Mutating a nanobody against a bacterial PH domain-containing protein

The surface this nanobody covers is a stretch of beta strands and neighboring loops on a PH domain-containing protein from Thermoactinomycetaceae. All structures and binding outcomes here are computed predictions, and none is measured in an experiment.

Target sequence: MPYSDFIRVKRMEGELLLSQKRNRLGCTLTTRELIFQKPHTSYQVMLSDTLGILPFQLNPTGSMQRWDETGITSPFTQNYYRISASRIFIINRNGRFEREATDLLIPLSDRFIHHLQQHTDLVSIPTS

Starting nanobody: EVQLVESGGGLVQAGGSLRLSCVASGILFVLIDMAWYRQPPGNERDWVATIKDDSTKYADSVKGRFTVSRDNAKNTLYLQMNSLEPEDTATYYCWDKFAGIWGQGTLVTVSS

Here is the predicted structure of the unmutated complex.
């Protein structure tokens, strides 16, 4: 995959379990890390720094754009997740920066969540 | 709790420039789908500009004068407004599609 717009993560640890690219977002799970990549910015989270991963519901009623927004039924079909972490690393052309006590909002595929569930106890999905 | 706070508004002469900021707190958005809207006095809220990660789109009335941008590390959305006109006078709001929330607004007044 061409990564000309993606910032490399040079300190990836652990064994690769899954790597996916969807809609300009790269999501990588190793036995030790979560890595999310988009053009010009990468996010690196150690699993040991991850406190939990929960489904996040979007609020589709906040749109005000008439013809740019296709109405109440947004074209977004992906499930979003809130990842709570005691720290994360943000990587861009200027360097690698730590942020503490940060929650991330990110869309994750069902396959990615399934692998997380197989290899960690971090995902909590309410059953109704 | 997720909040959006706009700043950078004020009084400016026609032909001048302002840069608005919108800082998001409570969560760091990995994917961006955000917009600026404005509400002129006594009128409805109008779309100004949208940013979706690496693409931008502008209302015809502001093309070439306004630029929307984002600093992902600071979780901050910007609107650079140049060549301001009295018709740009409005309260400017940032809006986030994923959280479905609006900021409180920042007033821009452009005098002749």
């Amino acid at each position: 995959m061409p990564y000309s717009d993606f910032i490399r993560v040079k300190r990836m640890e652990g064994e690769l379990l899954l790597s996916q690219k969807r809609n300009r977002l790269g999501c990588t799970l190793t036995t030790r890390e979560l890595i999310f990549q988009k053009p010009h910015t990468s996010y690196q989270v150690m699993l040991s720094d991850t406190l939990g991963i929960l489904p996040f519901q979007l609020n589709p009623t906040g749109s005000m754009q008439r013809w740019d927004e296709t109405g109440i039924t947004s074209p977004f079909t992906q499930n979003y997740y809130r990842i709570s972490a005691s720290r994360i690393f943000i990587i861009n052309r200027n360097g690698r920066f730590e942020r503490e006590a940060t929650d991330l909002l990110i869309p994750l595929s069902d396959r990615f969540i399934h692998h997380l569930q197989q290899h960690t106890d971090l995902v909590s999905i309410p059953t109704s | 709790e997720v909040q959006l706070v706009e700043s950078g508004g004020g009084l400016v002469q026609a032909g001048g420039s302002l840069r608005l900021s919108c800082v998001a707190s409570g969560i760091l958005f990995v994917l961006i789908d955000m917009a600026w809207y404005r509400q002129p006095p006594g009128n409805e809220r109008d779309w100004v500009a949208t940013i979706k990660d690496d693409s931008t789109k502008y209302a015809d009335s502001v093309k070439g004068r306004f630029t929307v941008s984002r600093d992902n590390a600071k979780n901050t959305l910007y609107l650079q407004m140049n060549s301001l006109e009295p018709e740009d006078t409005a309260t400017y709001y940032c809006w986030d599609k994923f959280a479905g929330i609006w900021g409180q607004g920042t007033l821009v007044t452009v005098s002749s």

Residues are numbered sequentially along each chain, not by an antibody scheme. In the starting model, the binder's CDR1 pairs backbone to backbone with the target strand running from Asp103 to Leu105. CDR2 reaches the target's Arg24, CDR3 meets its Leu58 and Tyr80, and aromatic framework residues lie against its Met64 and Trp67. Each mutant is built from and compared with the template, the best design so far, which stays in place unless a mutant beats it.

1. The binder's Val30, in CDR1, packs against target Tyr43, Leu104 and Ile106, and its backbone hydrogen-bonds to Lys38 and Leu105. Phe98, in CDR3, rests on target Leu58 and Tyr80. Is predicted binding lost with V30D and F98Y? Yes, it declines sharply, and no reliable pose emerges. A carboxylate among Val30's hydrophobic neighbors is a plausible cause, though the added hydroxyl at 98 may contribute.

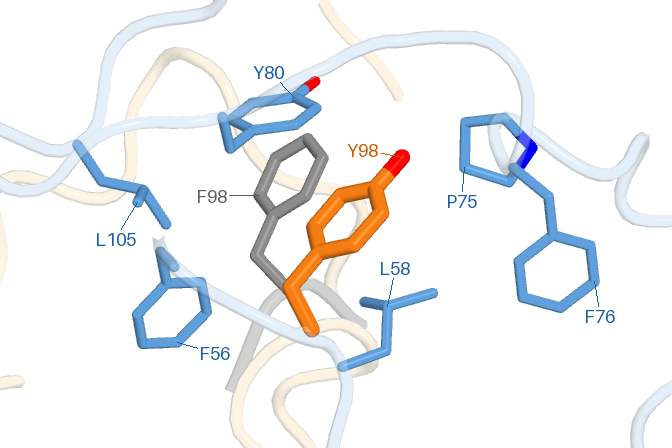
F98Y near target Leu58, Phe76 and Tyr80, with the old side chain gray, the new one orange and target residues blue. In every panel, a dashed line is a polar contact in that particular model; the discussion ignores those that don't recur across predictions.

2. Gly100, in CDR3, only grazes target Asn59. How does the G100K mutant stack up against the template on predicted binding? Far behind it, with no dependable placement on the target. So faint a contact does not explain the loss, but the loop may need glycine's small size or backbone freedom.

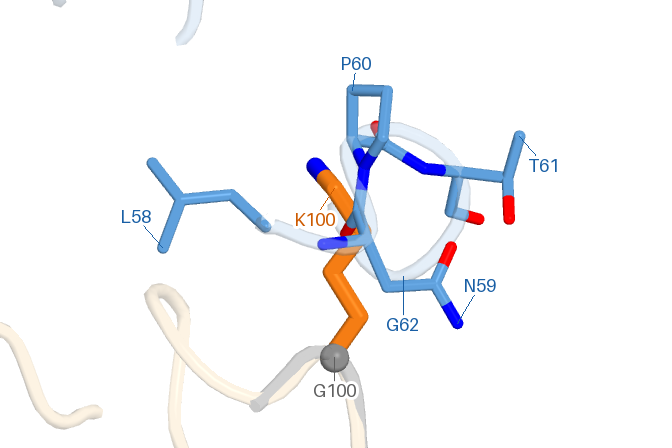
G100K, overlaid on the template's pose, beside target Leu58, Asn59 and Pro60.

3. Asp33, in CDR1, has no consistent target partner, and Lys52, in CDR2, just brushes target Arg24. Would D33I with K52E be expected to mature affinity? No, predicted affinity erodes, and the pose becomes uncertain. The contacts offer no explanation, and the effects of the two charge changes cannot be separated.

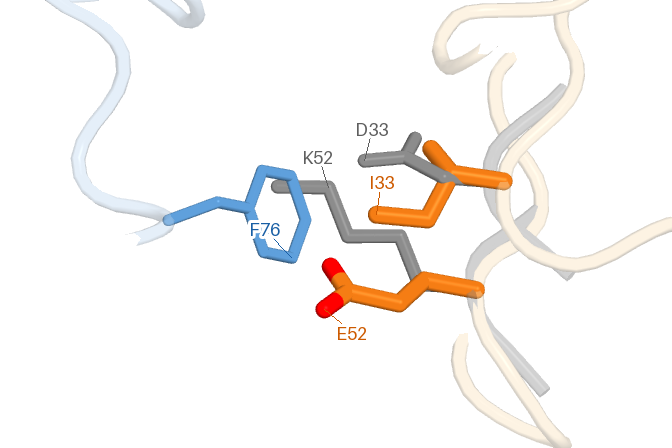
K52E and D33I, overlaid on the template's pose, with target Phe76.

4. In CDR1, Phe29 lies on target Leu105 and Val30 sits among Tyr43, Leu104 and Ile106. Asp54, in CDR2, forms a salt bridge with target Arg24, and Trp95, in CDR3, touches Ser63. Does modelled binding suffer with F29W, V30D, D54Q and W95T? Yes, severely, and the model cannot settle on a complex. V30D has now appeared in two large losses, which casts suspicion on it, but this mutant also gives up the charge that pairs with Arg24.

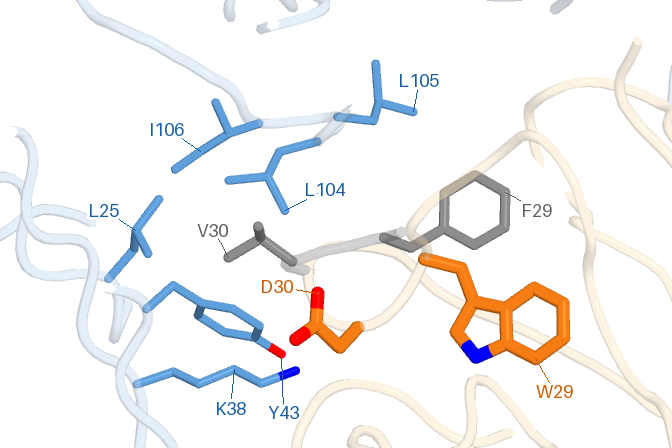
V30D and F29W, overlaid on the template's pose, near target Tyr43, Leu104, Leu105 and Ile106.

5. The ring of the binder's Phe98 covers target Leu58 and Tyr80. Where does F98A stand against the template on predicted binding? Behind it, without a trustworthy pose. This mutation comes alone, so the loss belongs to position 98. A methyl group is probably too small to cover that hydrophobic patch.

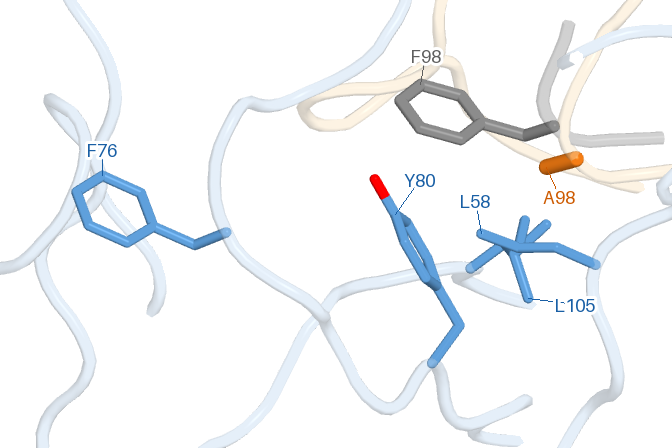
F98A facing target Leu58, Phe76, Tyr80 and Leu105.

6. Leu31, in CDR1, packs on target Leu25 and Pro107, while Thr50, in CDR2, makes no regular contact. Trp95 meets target Ser63, and Phe98 meets Leu58 and Tyr80. Do L31A, T50N, W95Y and F98N together mature predicted affinity? No, they erode it, leaving the binding mode unresolved. A small polar residue at 98 could repeat alanine's problem, although any of the other mutations may share the blame.

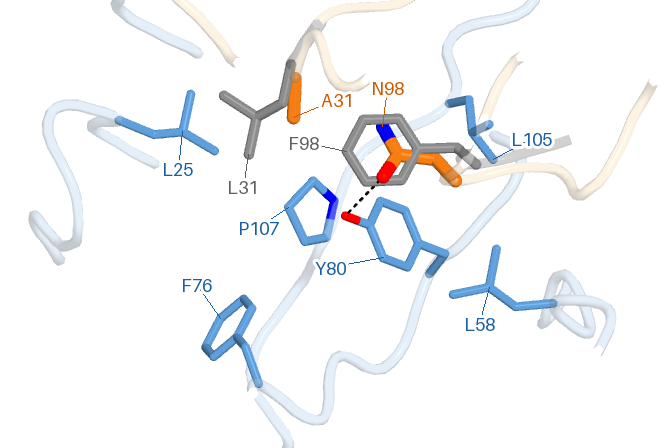
F98N and L31A with target Leu25, Leu58, Tyr80 and Pro107.

7. Lys57, in CDR2, lightly touches target Trp67, and Phe98 sits on Leu58 and Tyr80. Is predicted binding lost with K57N and F98M? No, it is roughly preserved. Asn57 finds no lasting partner, Met98 packs on Tyr80 but not Leu58, and the binder's Asp54 loses its salt bridge to Arg24. A sizable nonpolar chain seems able to stand in for the ring at 98.

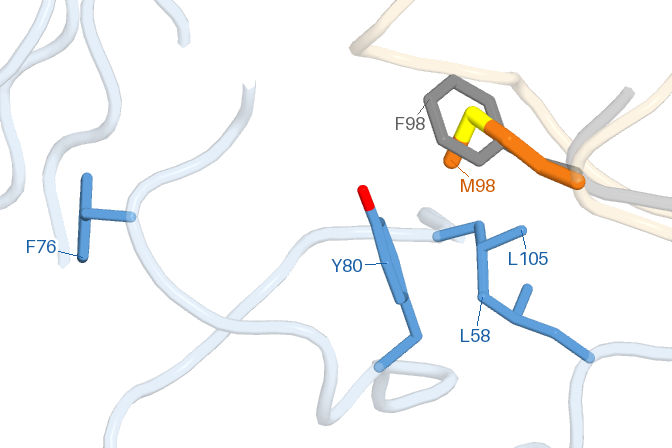
F98M near target Leu58, Phe76, Tyr80 and Leu105.

8. The binder's Thr50 has no stable contact with the target. How does T50Q compare with the template on computed binding? Roughly level. The longer Gln50 reaches target Trp67, so there appears to be room here, but the new contact brings no clear gain and the mutation is not kept.

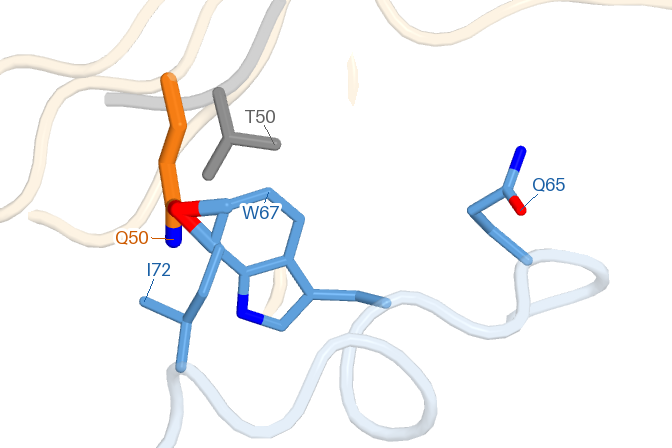
T50Q with target Gln65, Trp67 and Ile72.

9. In CDR1, the backbone of Gly26 hydrogen-bonds to target Arg82, and Ile32 skims Lys38. Asp54 pairs with target Arg24, and Gly100 grazes Asn59. Would G26L, I32V, D54T and G100L count as affinity-maturing in the model? No, predicted affinity falls steeply, and no credible pose remains. Replacing Gly100 again accompanies a large loss, consistent with a need for glycine, but a second glycine and the acid at 54 disappear too.

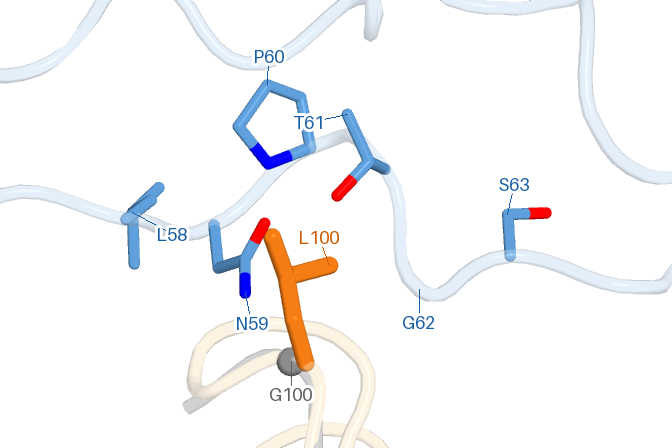
G100L, overlaid on the template's pose, along the target segment from Leu58 to Ser63.

10. The binder's Leu31 lies against target Leu25 and Pro107, and Lys57 is at the fringe of Trp67. Does predicted binding drop with L31E and K57S? Yes, by a wide margin, and the binder's placement is uncertain. Neither mutation is tested alone, so the result counts against this pair on this template without showing that either residue is unsuitable in itself.

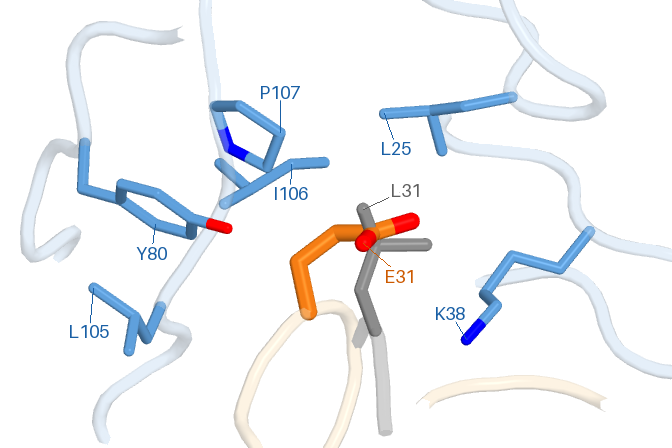
L31E among target Leu25, Lys38, Tyr80 and Pro107.

11. The binder's Asp33 makes no persistent contact with the target. How does the D33Y mutant stack up on predicted binding? About even with the template, which stays. Tyr33 finds no steady partner either. Since an acid and a large ring fare alike, this side chain probably contributes little to the interface.

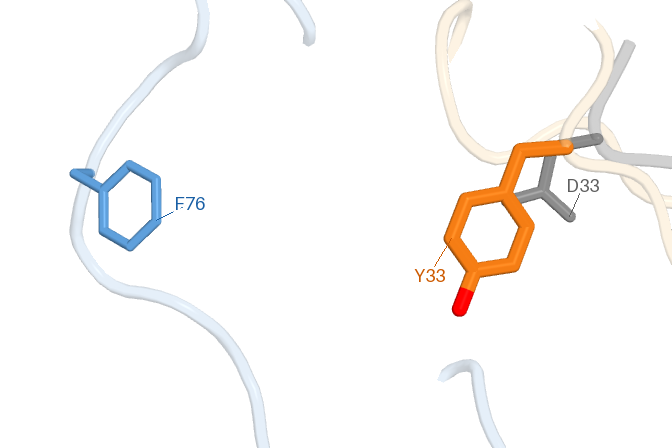
D33Y with target Phe76.

12. Leu28, in CDR1, packs on target Tyr43, Thr102 and Leu104 while its backbone pairs with Asp103 and Leu105. Phe98 covers Leu58 and Tyr80. Would L28I with F98L be expected to mature affinity? Yes, predicted affinity improves, and this mutant becomes the template. Ile28 keeps the backbone pairing and the packing on Thr102 and Leu104, exchanging Tyr43 for Ile88 and Arg99. Leu98 retains both of phenylalanine's partners. Beta-branched isoleucine favors an extended backbone, which may help the pairing, but the credit cannot be divided between the mutations.

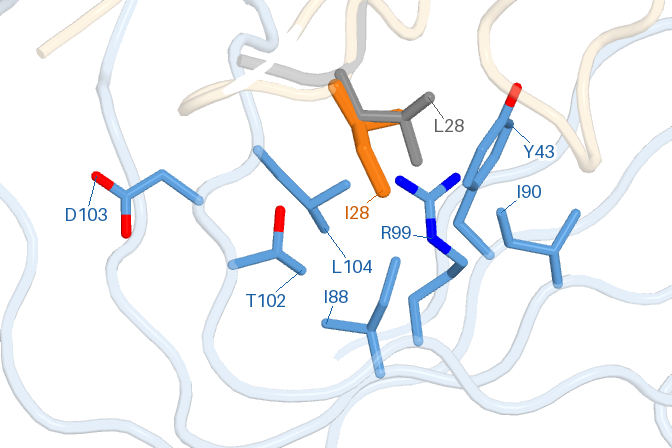
L28I near target Tyr43, Ile88, Arg99, Thr102 and Leu104.

13. The binder's Ile28 and Val30 pair with the target strand, with Ile28 packing on Leu104 and its neighbors and Val30 on Tyr43 and Ile106. Trp95 now just brushes target Thr61, and Leu98 rests on Leu58 and Tyr80. Is modelled binding lost with I28N, V30Y, W95H and L98M? Yes, it declines heavily, with no convincing pose. Methionine at 98 was tolerated earlier, so CDR1 is a likelier source: asparagine is polar for its surroundings, and tyrosine may be too large. His95 cannot be ruled out.

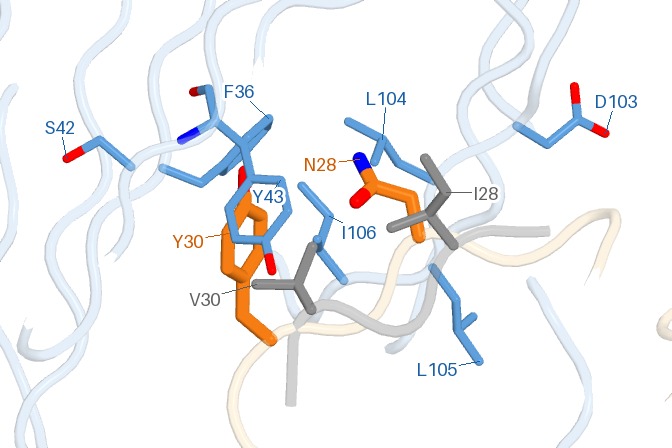
V30Y and I28N, overlaid on the template's pose, near target Tyr43, Leu104 and Ile106.

14. The binder's Phe29, between Ile28 and Val30, lies on target Leu105. Where does F29E stand against the template on predicted binding? Ahead of it, and it becomes the new template. Glu29 still packs on Leu105, so the contacts do not explain the gain. Strand side chains alternate in direction, and this one may be exposed enough for its carboxylate to stay in water while its methylenes touch the leucine.

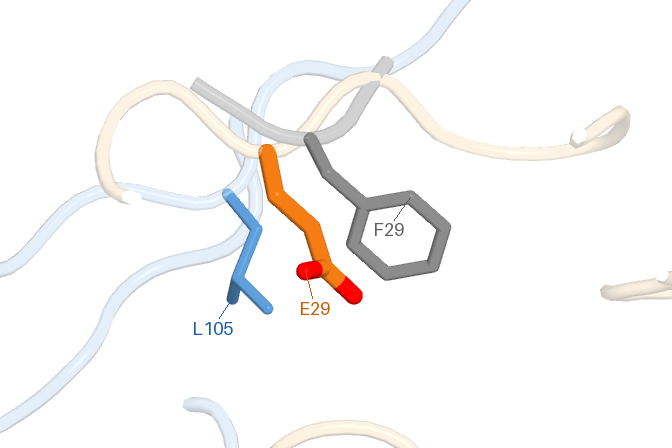
F29E against target Leu105.

15. Asp53, in CDR2, makes only glancing contact with target Lys38. Is D53K an affinity-maturing change in the model? No, predicted affinity erodes greatly, and no reliable complex forms. The target presents Arg22, Arg24 and Lys38 nearby, so turning an acid into a base probably replaces attraction with repulsion.

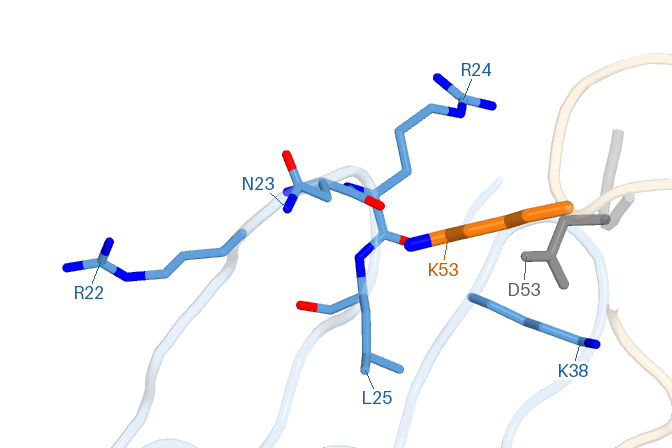
D53K, overlaid on the template's pose, near target Arg22, Arg24 and Lys38.

16. In the current template, Ile28 packs on target Arg99 and Leu104, and Leu98 on Leu58, Tyr80 and Leu105. Asp54 forms a salt bridge with target Arg24, as does Lys97, in CDR3, with Asp68. Does predicted binding fall with I28T, D54Y, K97D and L98S? Yes, a long way, and the pose is left undefined. Both charge pairs are removed and two hydrophobic side chains become smaller and polar, so no single cause stands out.

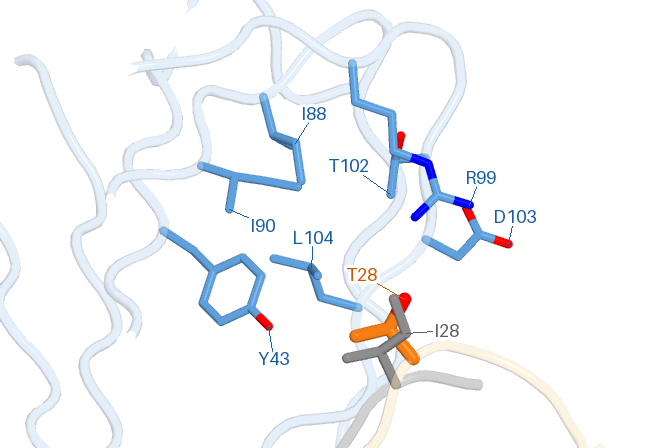
I28T near target Tyr43, Arg99, Thr102 and Leu104.

17. The binder's Asp33 still lacks a partner, Thr50 now packs on target Ile72, Asp53 skims Lys38, and Leu98 covers Leu58, Tyr80 and Leu105. How does a mutant with D33I, T50W, D53W and L98F compare on computed binding? It falls behind the template. Ile33 reaches target Ser74, Trp50 stays on Ile72, Phe98 keeps leucine's partners, and Trp53 spreads over Asn23, Arg24, Lys38 and Pro39. The added packing does not pay, perhaps because an acid suits the basic patch by 53 better than a ring does, though no mutation is isolated.

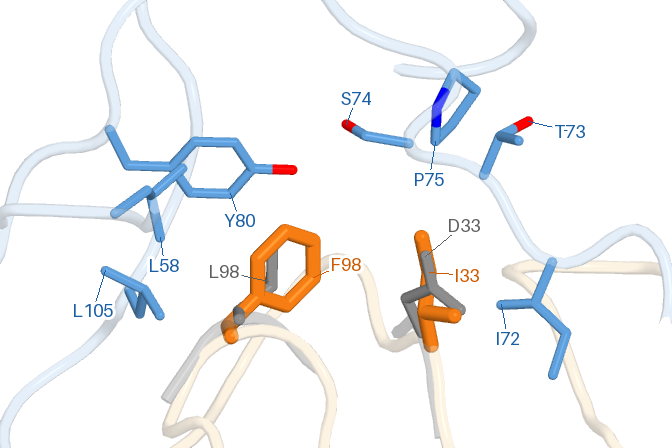
L98F and D33I with target Leu58, Ser74, Tyr80 and Leu105.

18. The binder's Leu31 packs on target Leu25 and Pro107, and Thr50 on Ile72. Ser55, in CDR2, has no regular contact, and Ala99, in CDR3, grazes target Asn59. Would L31E, T50L, S55R and A99L be expected to mature affinity? Yes, predicted affinity rises, and the mutant takes over as template. Glu31 keeps leucine's packing and adds a hydrogen bond to Tyr80. Leu50 touches Thr70 as well as Ile72, Leu99 reaches Phe56, and Arg55 has no steady partner. The new bond and the hydrophobic packing may each help. L31E was also part of the large loss in mutant 10, so its effect may depend on the rest of the sequence, or K57S may have caused that loss.

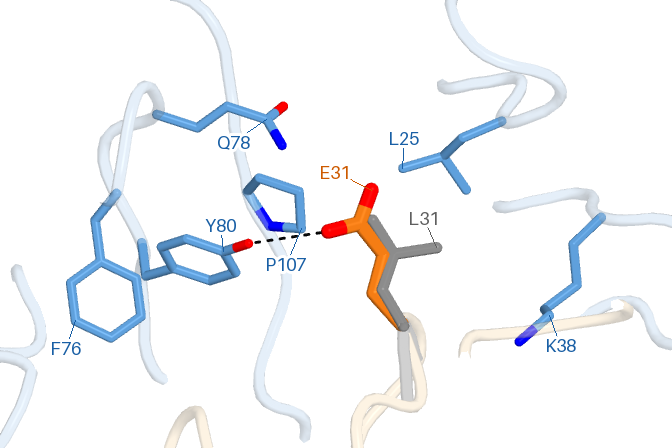
L31E among target Leu25, Lys38, Tyr80 and Pro107.

Mutant 18 is the best design overall, with a confidently modelled interface and predicted binding far better than the starting nanobody's. It carries L28I and F98L from mutant 12, F29E from mutant 14, and its own L31E, T50L, S55R and A99L.

Final nanobody: EVQLVESGGGLVQAGGSLRLSCVASGIIEVEIDMAWYRQPPGNERDWVALIKDDRTKYADSVKGRFTVSRDNAKNTLYLQMNSLEPEDTATYYCWDKLLGIWGQGTLVTVSS

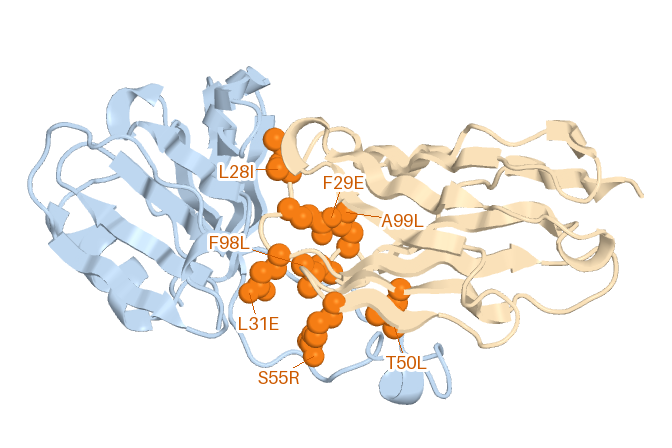
The final complex, with the target pale blue, the binder pale orange and side chains that differ from the start as orange spheres.

Against this target, the predictions favor a CDR1 that pairs its backbone with the target's Asp103 and Leu105, with compact hydrophobic side chains at binder positions 28 and 30 packing around Leu104. Glutamate is preferred to phenylalanine at 29, and at 31 it can hydrogen-bond to target Tyr80, though it succeeds only alongside other mutations.

In CDR3, the models favor a sizable nonpolar residue at 98, such as leucine, over target Leu58, Phe76, Tyr80 and Leu105, with glycine kept at 100. Leucines at binder positions 99 and 50 add packing on target Phe56 and on Thr70 and Ile72, although their separate value is untested. In CDR2, the favored design keeps Asp53 and Asp54, which form salt bridges with target Lys38 and Arg24.

The clearest things to avoid, each predicted to weaken binding on its own, are lysine at 53, lysine at 100 and alanine at 98. Polar replacements at 28 and charged or bulky ones at 30 also look unfavorable, with the caution that they appear only in combined mutants.